# Side-chain variants of a minibinder against a shark cystatin-like protein

Target, a cystatin-like sequence from sharks (Selachii): MCTCRVLAVVLAAVCAQTCESPKPSMMGGVERVSVDHPEVLKAAQFAVAEYNKASNDMFASKIVRIVSAQQQAVAGMKYIFEVELGRTQCKQSEVHDLETCDFAATPQKTFCNFVVLSVPWRGQMSLTKTTCRPSNN

Starting minibinder, 92 residues: SLSPSEQERHKMEARMMMMKMWPLYAKLVKQGATNEQKVRAFLQHMGGKPEAEPMARIMLRMFQEVDREVDEADRRQGGSSSAAAQAAQQQQ

Here is the predicted structure of the unmutated complex.
């Protein structure tokens, strides 16, 4: 099966030219989606929670803005996010509700691509890809 | 065999049906059903017509592909439960 990565989805025209023969995967097409849908927002918040757990940063980061959100119907739902995170004033050991944490006065910002797979028959979400880089404006 | 356009239509139909079918898939996995038992159960749920067997097999592959992707992601990052299990095993 010839599948393009999330970054390749952003460059779909180029990927389609280089991977012409294979049919689209058994998955649905990628489509833009609104974060107004509760399930989309929950997936984005899940990704950030997992990001913080894997981070060595003493302070938790939270979403500054969601640059884009896409979904792909699979056996379940795949969500593909571009988000900008900002460091908060809350230490990870003390945070109970990330949304109540204020951003640091000059928050270090990080630009991340997340792929979240919602898998209802396993009763879980899974963060299957994380790619982050410093956000230098 | 199916043409490329027919295969794509079957995949779309399978995706729509999977939103309804995952409880059955979950049950079959818990029961330890074989792949052929899963296909047969899907087929019966879809009305039992033998011409639906290609769609049932596509649907099974789509469920199993997602499960494989989750398992791979968990193994790669040591999943929180896998990391905790390794630490507990070393302490136990």
């Amino acid at each position: 099966m010839c599948t393009c990565r999330v970054l390749a989805v952003v460059l779909a025209a180029v990927c389609a030219q280089t991977c012409e023969s294979p049919k689209p995967s058994m998955m649905g097409g990628v489509e833009r989606v609104s974060v107004d849908h509760p399930e989309v927002l929950k997936a984005a918040q899940f990704a950030v929670a997992e990001y913080n757990k894997a981070s060595n940063d003493m302070f938790a980061s939270k979403i500054v803005r969601i640059v884009s959100a896409q979904q792909q119907a699979v056996a379940g739902m795949k969500y593909i996010f571009e988000v900008e995170l900002g460091r908060t004033q809350c230490k990870q050991s003390e945070v109970h509700d990330l949304e109540t944490c204020d951003f640091a006065a000059t928050p270090q910002k990080t630009f991340c691509n997340f792929v979240v797979l919602s898998v209802p028959w396993r009763g879980q979400m899974s963060l299957t890809k994380t790619t982050c880089r410093p956000s230098n404006n | 065999s199916l043409s490329p356009s027919e295969q794509e239509r079957h995949k779309m139909e399978a995706r729509m049906m999977m939103m309804k079918m995952w409880p059955l898939y979950a049950k079959l996995v818990k029961q330890g059903a074989t792949n052929e038992q899963k296909v047969r159960a899907f087929l019966q749920h879809m009305g039992g017509k033998p011409e639906a067997e290609p769609m049932a097999r596509i649907m099974l592959r789509m469920f199993q592909e997602v499960d494989r992707e989750v398992d791979e992601a968990d193994r790669r990052q040591g999943g929180s439960s896998s990391a905790a299990a390794q630490a507990a095993q070393q302490q136990q």

The target site comprises an N-terminal stretch around Met26, a loop containing Val74 and Ala75, and a short helix bearing Trp121 and Arg122, flanked by strands carrying Leu117 and Thr128. The binder meets it with helices 1 and 3. All structures are computed, and each effect reflects a model's scoring of the interface, not a measurement. Each design makes one or two swaps in the incumbent, the best design so far, and is compared with it. Swapped residues always belong to the binder.

## The Trp121 patch and the Ala75 loop

Tyrosine in place of Ala26 is predicted to be damaging. The helix 1 alanine rests against target Trp121, whereas the variant cannot be placed reliably on the target. There may be too little room for an aromatic ring.

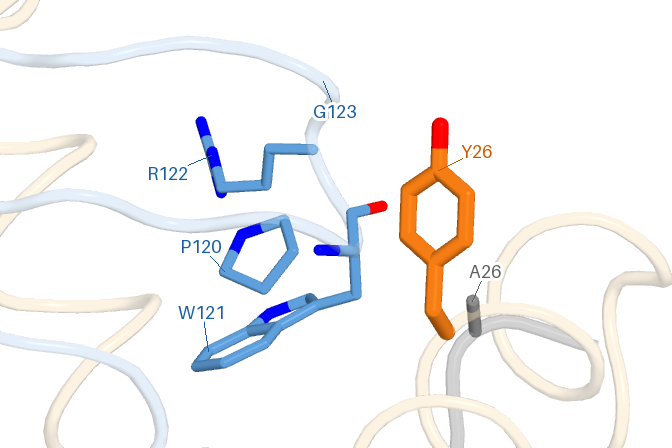
Tyrosine (new, orange) in place of Ala26 (old, gray), overlaid on the earlier pose, with target Pro120, Trp121 and Arg122 in blue. Each close-up shows one of several predicted models, with close polar atoms joined by dashes; only those that persist from model to model count as bonds in the text.

With methionine in place of Val66, predicted affinity decreases. This helix 3 valine sits among target Val74, Val119 and Trp121. Methionine keeps the hydrophobicity but leaves the docking uncertain, suggesting that shape matters too.

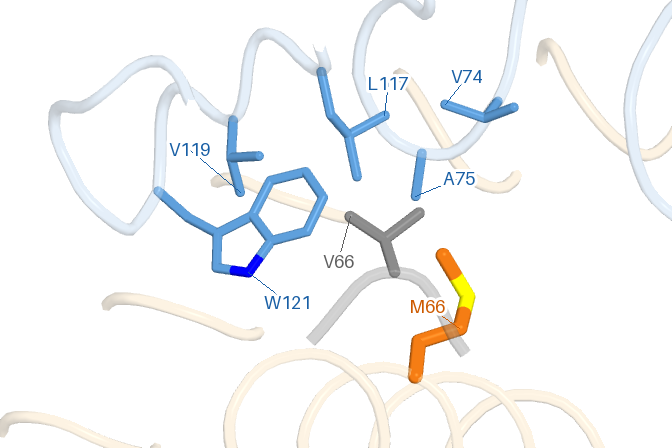
Methionine in place of Val66, overlaid near target Val74, Val119 and Trp121.

Glutamate in place of Met62 is computed to be highly favorable, and this design becomes the incumbent. The helix 3 methionine only grazes target Ala75. The binder now shifts, and glutamate brushes target Met26, Met27 and Ala75. Such light contacts do not explain so large a gain.

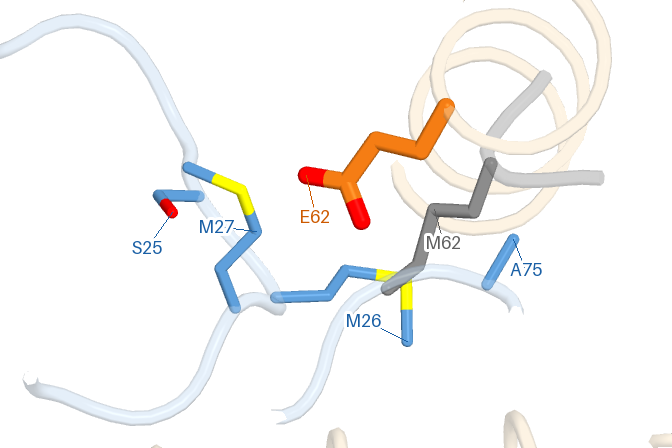
Glutamate in place of Met62, with target Ser25, Met26, Met27 and Ala75.

Arginine in place of Val66 is expected to reduce affinity greatly. In the incumbent, valine contacts target Ala75, Leu117, Val119 and Trp121. The variant has no dependable binding mode, plausibly because a long, charged side chain fits this nonpolar patch poorly.

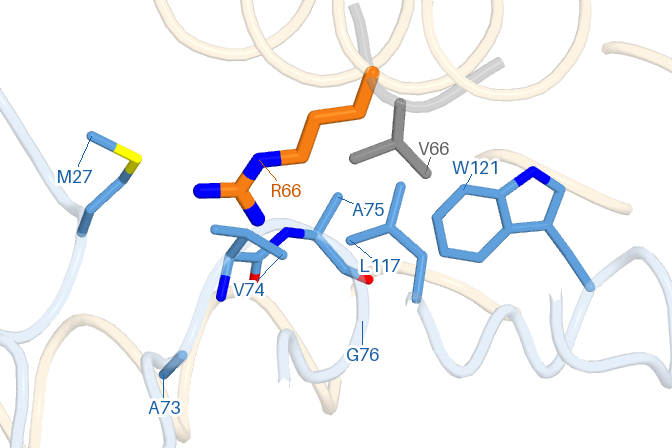
Arginine in place of Val66, overlaid near target Ala75, Leu117 and Trp121.

A design with phenylalanine in place of Met17 and tryptophan in place of Glu62 is far inferior by the score. Binder Met17, on helix 1, has no consistent partner, while Glu62 lightly touches target Met26, Met27 and Ala75. With both rings added, the model cannot settle on a complex, and neither swap can be blamed alone.

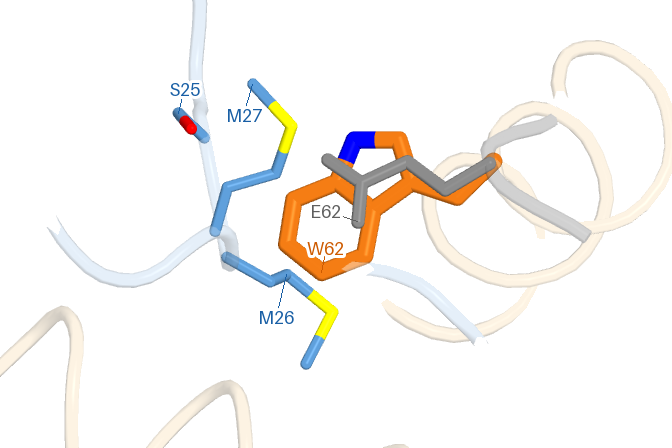
Tryptophan in place of Glu62, overlaid near target Ser25, Met26 and Met27.

Methionine in place of Glu62, together with isoleucine in place of Phe63, is predicted to be severely damaging. The helix 3 phenylalanine lies against target Ala75 and Trp121, and the variant's contacts are unresolved. Undoing the earlier gain at position 62 could account for the loss, so the effect of isoleucine is unclear.

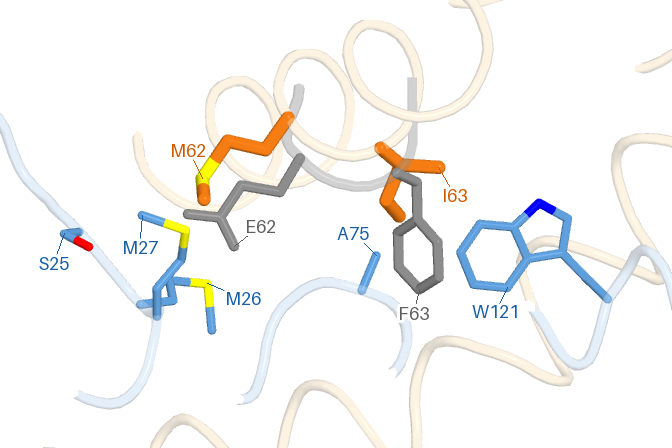
Methionine and isoleucine in place of Glu62 and Phe63, overlaid near target Met26, Ala75 and Trp121.

Predicted affinity decreases sharply with glutamate in place of Trp22. The helix 1 indole covers target Pro120 and Trp121, and the variant finds no clear placement. Lost ring packing may contribute, at least with the neighboring binder residues unchanged.

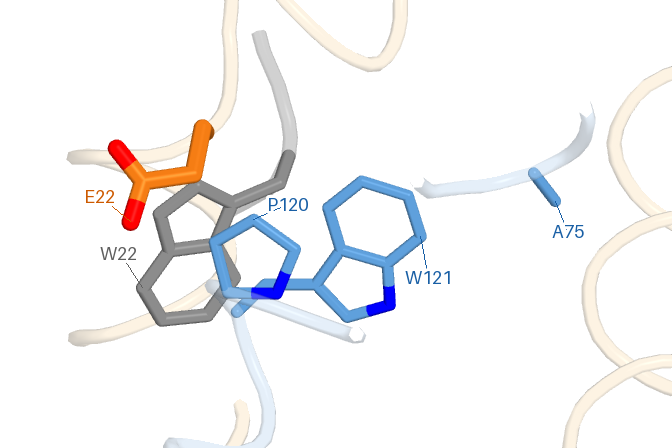
Glutamate in place of Trp22, with target Ala75, Pro120 and Trp121.

## Arg122 and the neighboring strands

Alanine in place of Asp71 is computed to be very unfavorable. The helix 3 aspartate forms a salt bridge with target Arg122, which a methyl group cannot replace. The docking becomes uncertain, suggesting that this charge pair helps locate the helix.

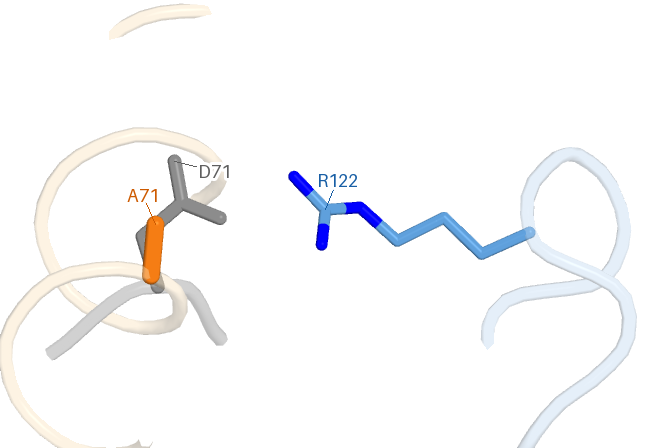
Alanine in place of Asp71, overlaid near target Arg122.

Combining leucine in place of Phe63 with aspartate in place of Glu69 is expected to reduce affinity substantially. The original residues contact target Ala75 and Trp121, and target Leu117, respectively. No reliable complex emerges. Both replacements are smaller and may fall short of their partners, but their effects cannot be separated.

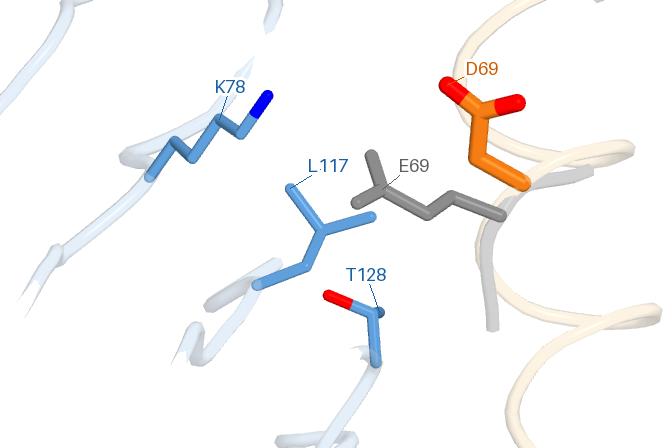
Aspartate in place of Glu69, with target Lys78, Leu117 and Thr128.

## The N-terminal stretch and the rim of Trp121

Glutamine in place of Ile58 is predicted to be tolerated, with essentially no change, so the incumbent stays. The helix 3 isoleucine touches target Pro24 and Met26. Glutamine keeps the Met26 contact and hydrogen-bonds to the Pro24 backbone, apparently an even exchange of packing for a polar interaction.

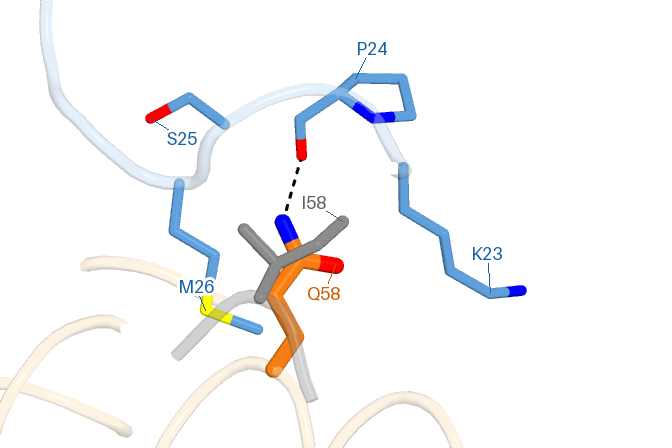
Glutamine in place of Ile58, with target Pro24 and Met26.

Threonine in place of Glu62 is far inferior by the score. Glutamate skims target Met26, Met27 and Ala75, while the threonine design has no well-defined position. A short, β-branched residue may lack reach or suit the helix less well.

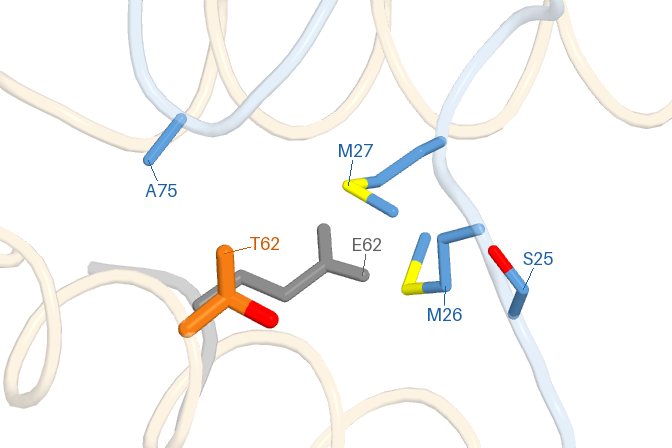
Threonine in place of Glu62, overlaid near target Met26, Met27 and Ala75.

With isoleucine in place of Tyr25 and glutamine in place of Val70, predicted affinity decreases steeply. The helix 1 tyrosine leans on target Trp121, and the helix 3 valine on target Arg122 and Ser126. The new contacts cannot be assigned, and disturbed packing at either position could be responsible.

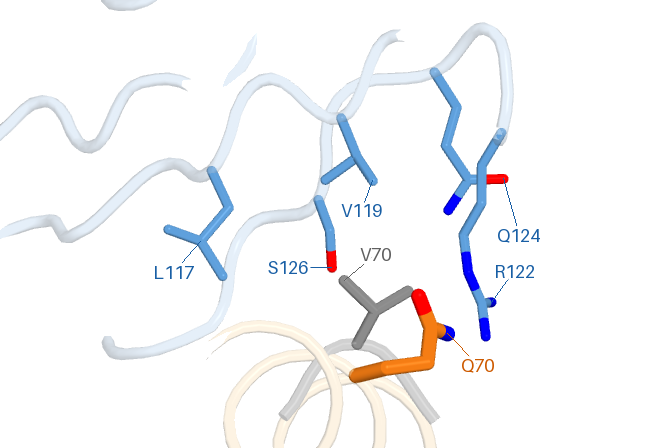
Glutamine in place of Val70, overlaid near target Arg122, Gln124 and Ser126.

Isoleucine in place of Ala14 is predicted to be highly damaging. This helix 1 alanine fits against target Met26 and Met27. The variant cannot be docked with any certainty, perhaps because the extra bulk prevents close approach.

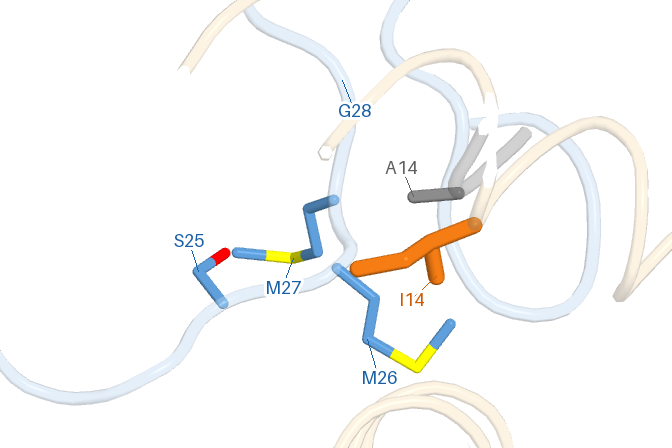
Isoleucine in place of Ala14, overlaid near target Met26, Met27 and Gly28.

Glutamate in place of Trp22, paired with isoleucine in place of Phe63, is computed to be roughly neutral and is not carried forward. Glutamate gives up target Pro120 but touches Trp121 and hydrogen-bonds to the Gly76 backbone, while isoleucine retains target Ala75 and Trp121. The binder moves, so that its Arg61 meets target Lys23 and bonds to the Pro24 backbone, and its Glu62 bonds to target Ser25. This rearrangement may offset the large penalty of Glu22 alone.

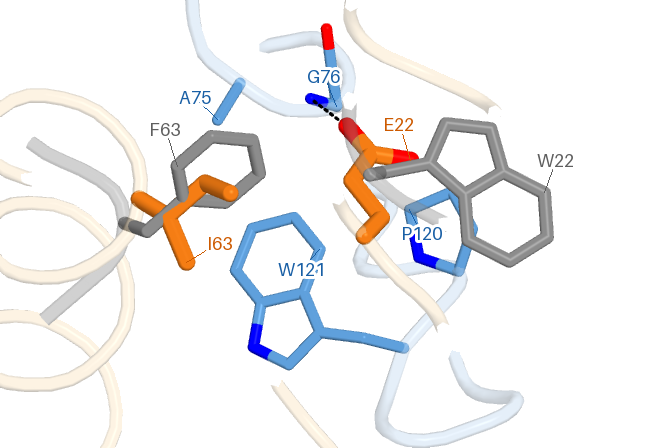
Glutamate and isoleucine in place of Trp22 and Phe63, with target Ala75, Gly76 and Trp121.

Glutamine in place of Ile58 with tyrosine in place of Met59 is predicted to be advantageous, and both swaps enter the incumbent. In a shifted complex, glutamine only grazes target Pro24, while tyrosine spans target Ser25 and Met26, where methionine reached only Met26. Binder Arg15, Met18 and Met55 gain contacts with target Met77, Gly76 and Pro24, respectively. Because glutamine alone is neutral, the broad tyrosine ring probably supplies the gain, although it may need its neighbor.

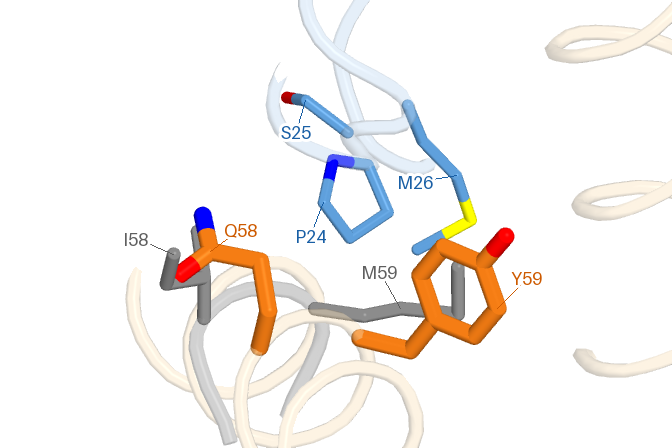
Glutamine and tyrosine in place of Ile58 and Met59, with target Pro24, Ser25 and Met26.

## The contact face of helix 3

A design with glutamate in place of Pro54 and threonine in place of Val66 is computed to be strongly unfavorable. Neither residue at position 54 makes a lasting target contact. Threonine keeps target Val119 and Trp121 but exchanges Val74 and Ala75 for Leu117. As the binder shifts, its Val70 also reaches target Leu117, while its Met18, Met55 and Tyr59 lose target Gly76, Pro24 and Ser25. A hydroxyl in the nonpolar patch is a plausible cause, but replacing the proline could also alter the helix.

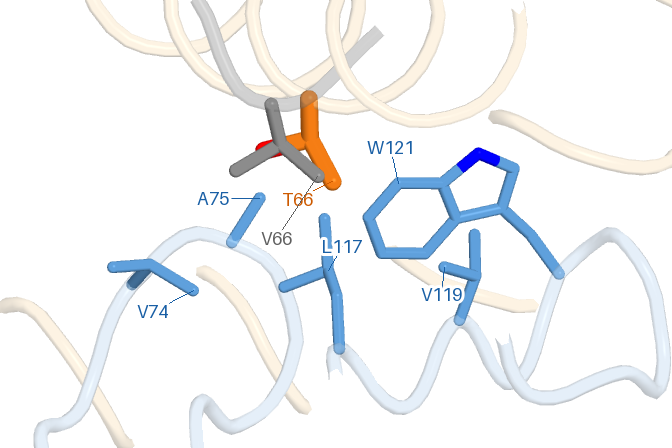
Threonine in place of Val66, with target Val74, Ala75, Leu117, Val119 and Trp121.

Arginine in place of Glu62 is expected to reduce affinity markedly. In this incumbent, glutamate lies against target Ser25 and Met26, hydrogen-bonding to the serine and the methionine backbone. Arginine, a donor where glutamate is an acceptor, keeps only the Met26 packing. The binder moves, losing a salt bridge from its Lys11 to target Glu31 and contacts with target Gly76 and Met77. The penalty may arise because nothing replaces these interactions.

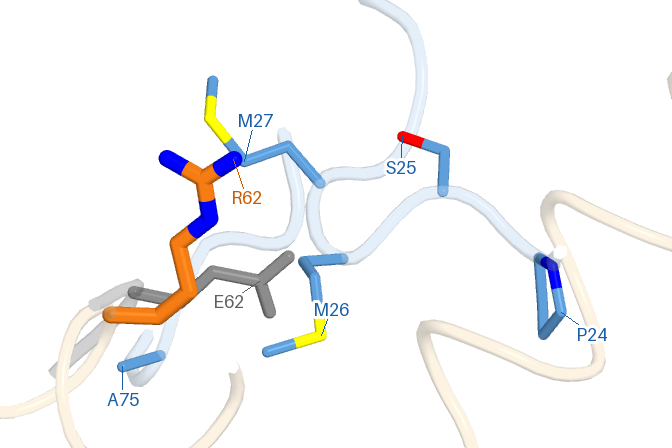
Arginine in place of Glu62, with target Ser25, Met26 and Met27.

Glutamine in place of Glu69 is inferior by the score. Glutamate forms a salt bridge with target Lys78 and touches Leu117 and Thr128, whereas the neutral amide retains only Leu117. The binder also slips away from target Glu31, Gly76 and Met77. Since the two side chains are similar in size, charge is the likely difference.

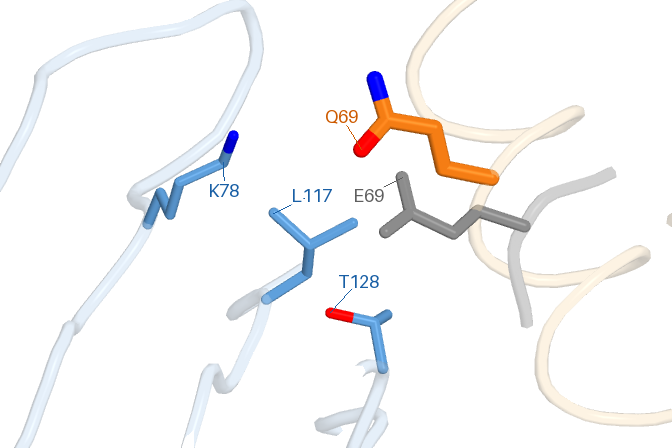
Glutamine in place of Glu69, with target Lys78, Leu117 and Thr128.

With methionine in place of Glu62, predicted affinity increases, and the swap is kept. The hydrogen bonds to target Ser25 and Met26 give way to nonpolar packing against target Pro24, Met27 and Val74. In the repositioned binder, His10 gains target Met26 and Ala14 gains target Pro22 and Met27, while Arg15 loses target Met77 and Met18 loses target Met26 and Gly76. The preference is opposite to that in the starting design, suggesting that binder Gln58 and Tyr59 allow an arrangement in which methionine finds hydrophobic partners.

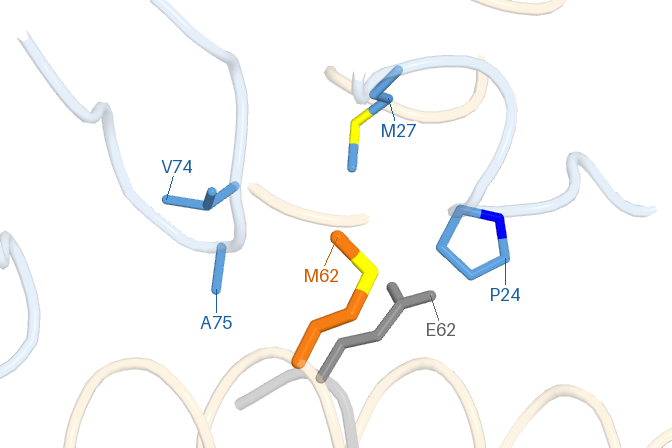
Methionine in place of Glu62, with the earlier binder overlaid on the new pose near target Pro24, Met27 and Val74.

## The whole interface

This last design is the best overall and is far superior to the start by the score. With position 62 back to methionine, it differs only by glutamine in place of Ile58 and tyrosine in place of Met59. In its confidently modelled complex, both residues contact target Pro24, and the tyrosine hydrogen-bonds to the backbone of target Pro22.

Final sequence: SLSPSEQERHKMEARMMMMKMWPLYAKLVKQGATNEQKVRAFLQHMGGKPEAEPMARQYLRMFQEVDREVDEADRRQGGSSSAAAQAAQQQQ

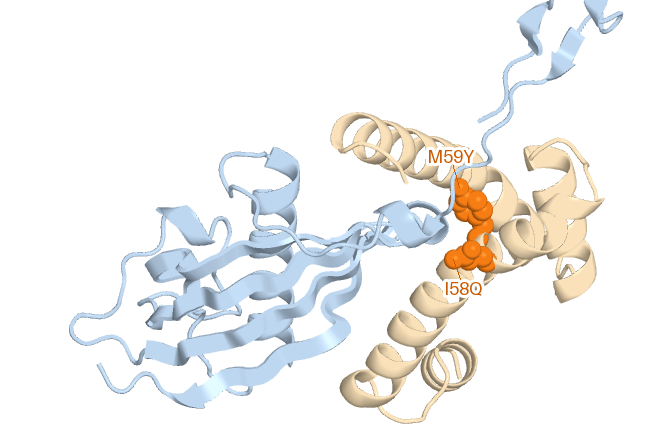
The final complex, with the target pale blue, the binder pale orange and side chains that differ from the start as orange spheres.

The predictions favor a nonpolar center around target Trp121 and the Ala75 loop, made by a compact binder Val66 and the rings of Trp22, Tyr25 and Phe63. The evidence for the rings is less direct: Tyr25 and Phe63 are changed only in pairs, and Trp22 and Phe63 can be replaced together at little predicted cost. Beside this center, acidic binder residues are favored, with Asp67 and Asp71 facing target Arg122, and Glu69 facing target Lys78.

Against the target's N-terminal stretch, the favored binder combination is Gln58, Tyr59 and a flexible, hydrophobic Met62, although glutamate is preferred at 62 alongside Ile58 and Met59. The predictions argue against bulk at binder Ala14 and Ala26, longer or charged side chains at 66, threonine or arginine at 62, glutamate alone at 22, and loss of the negative charge at 69 or 71.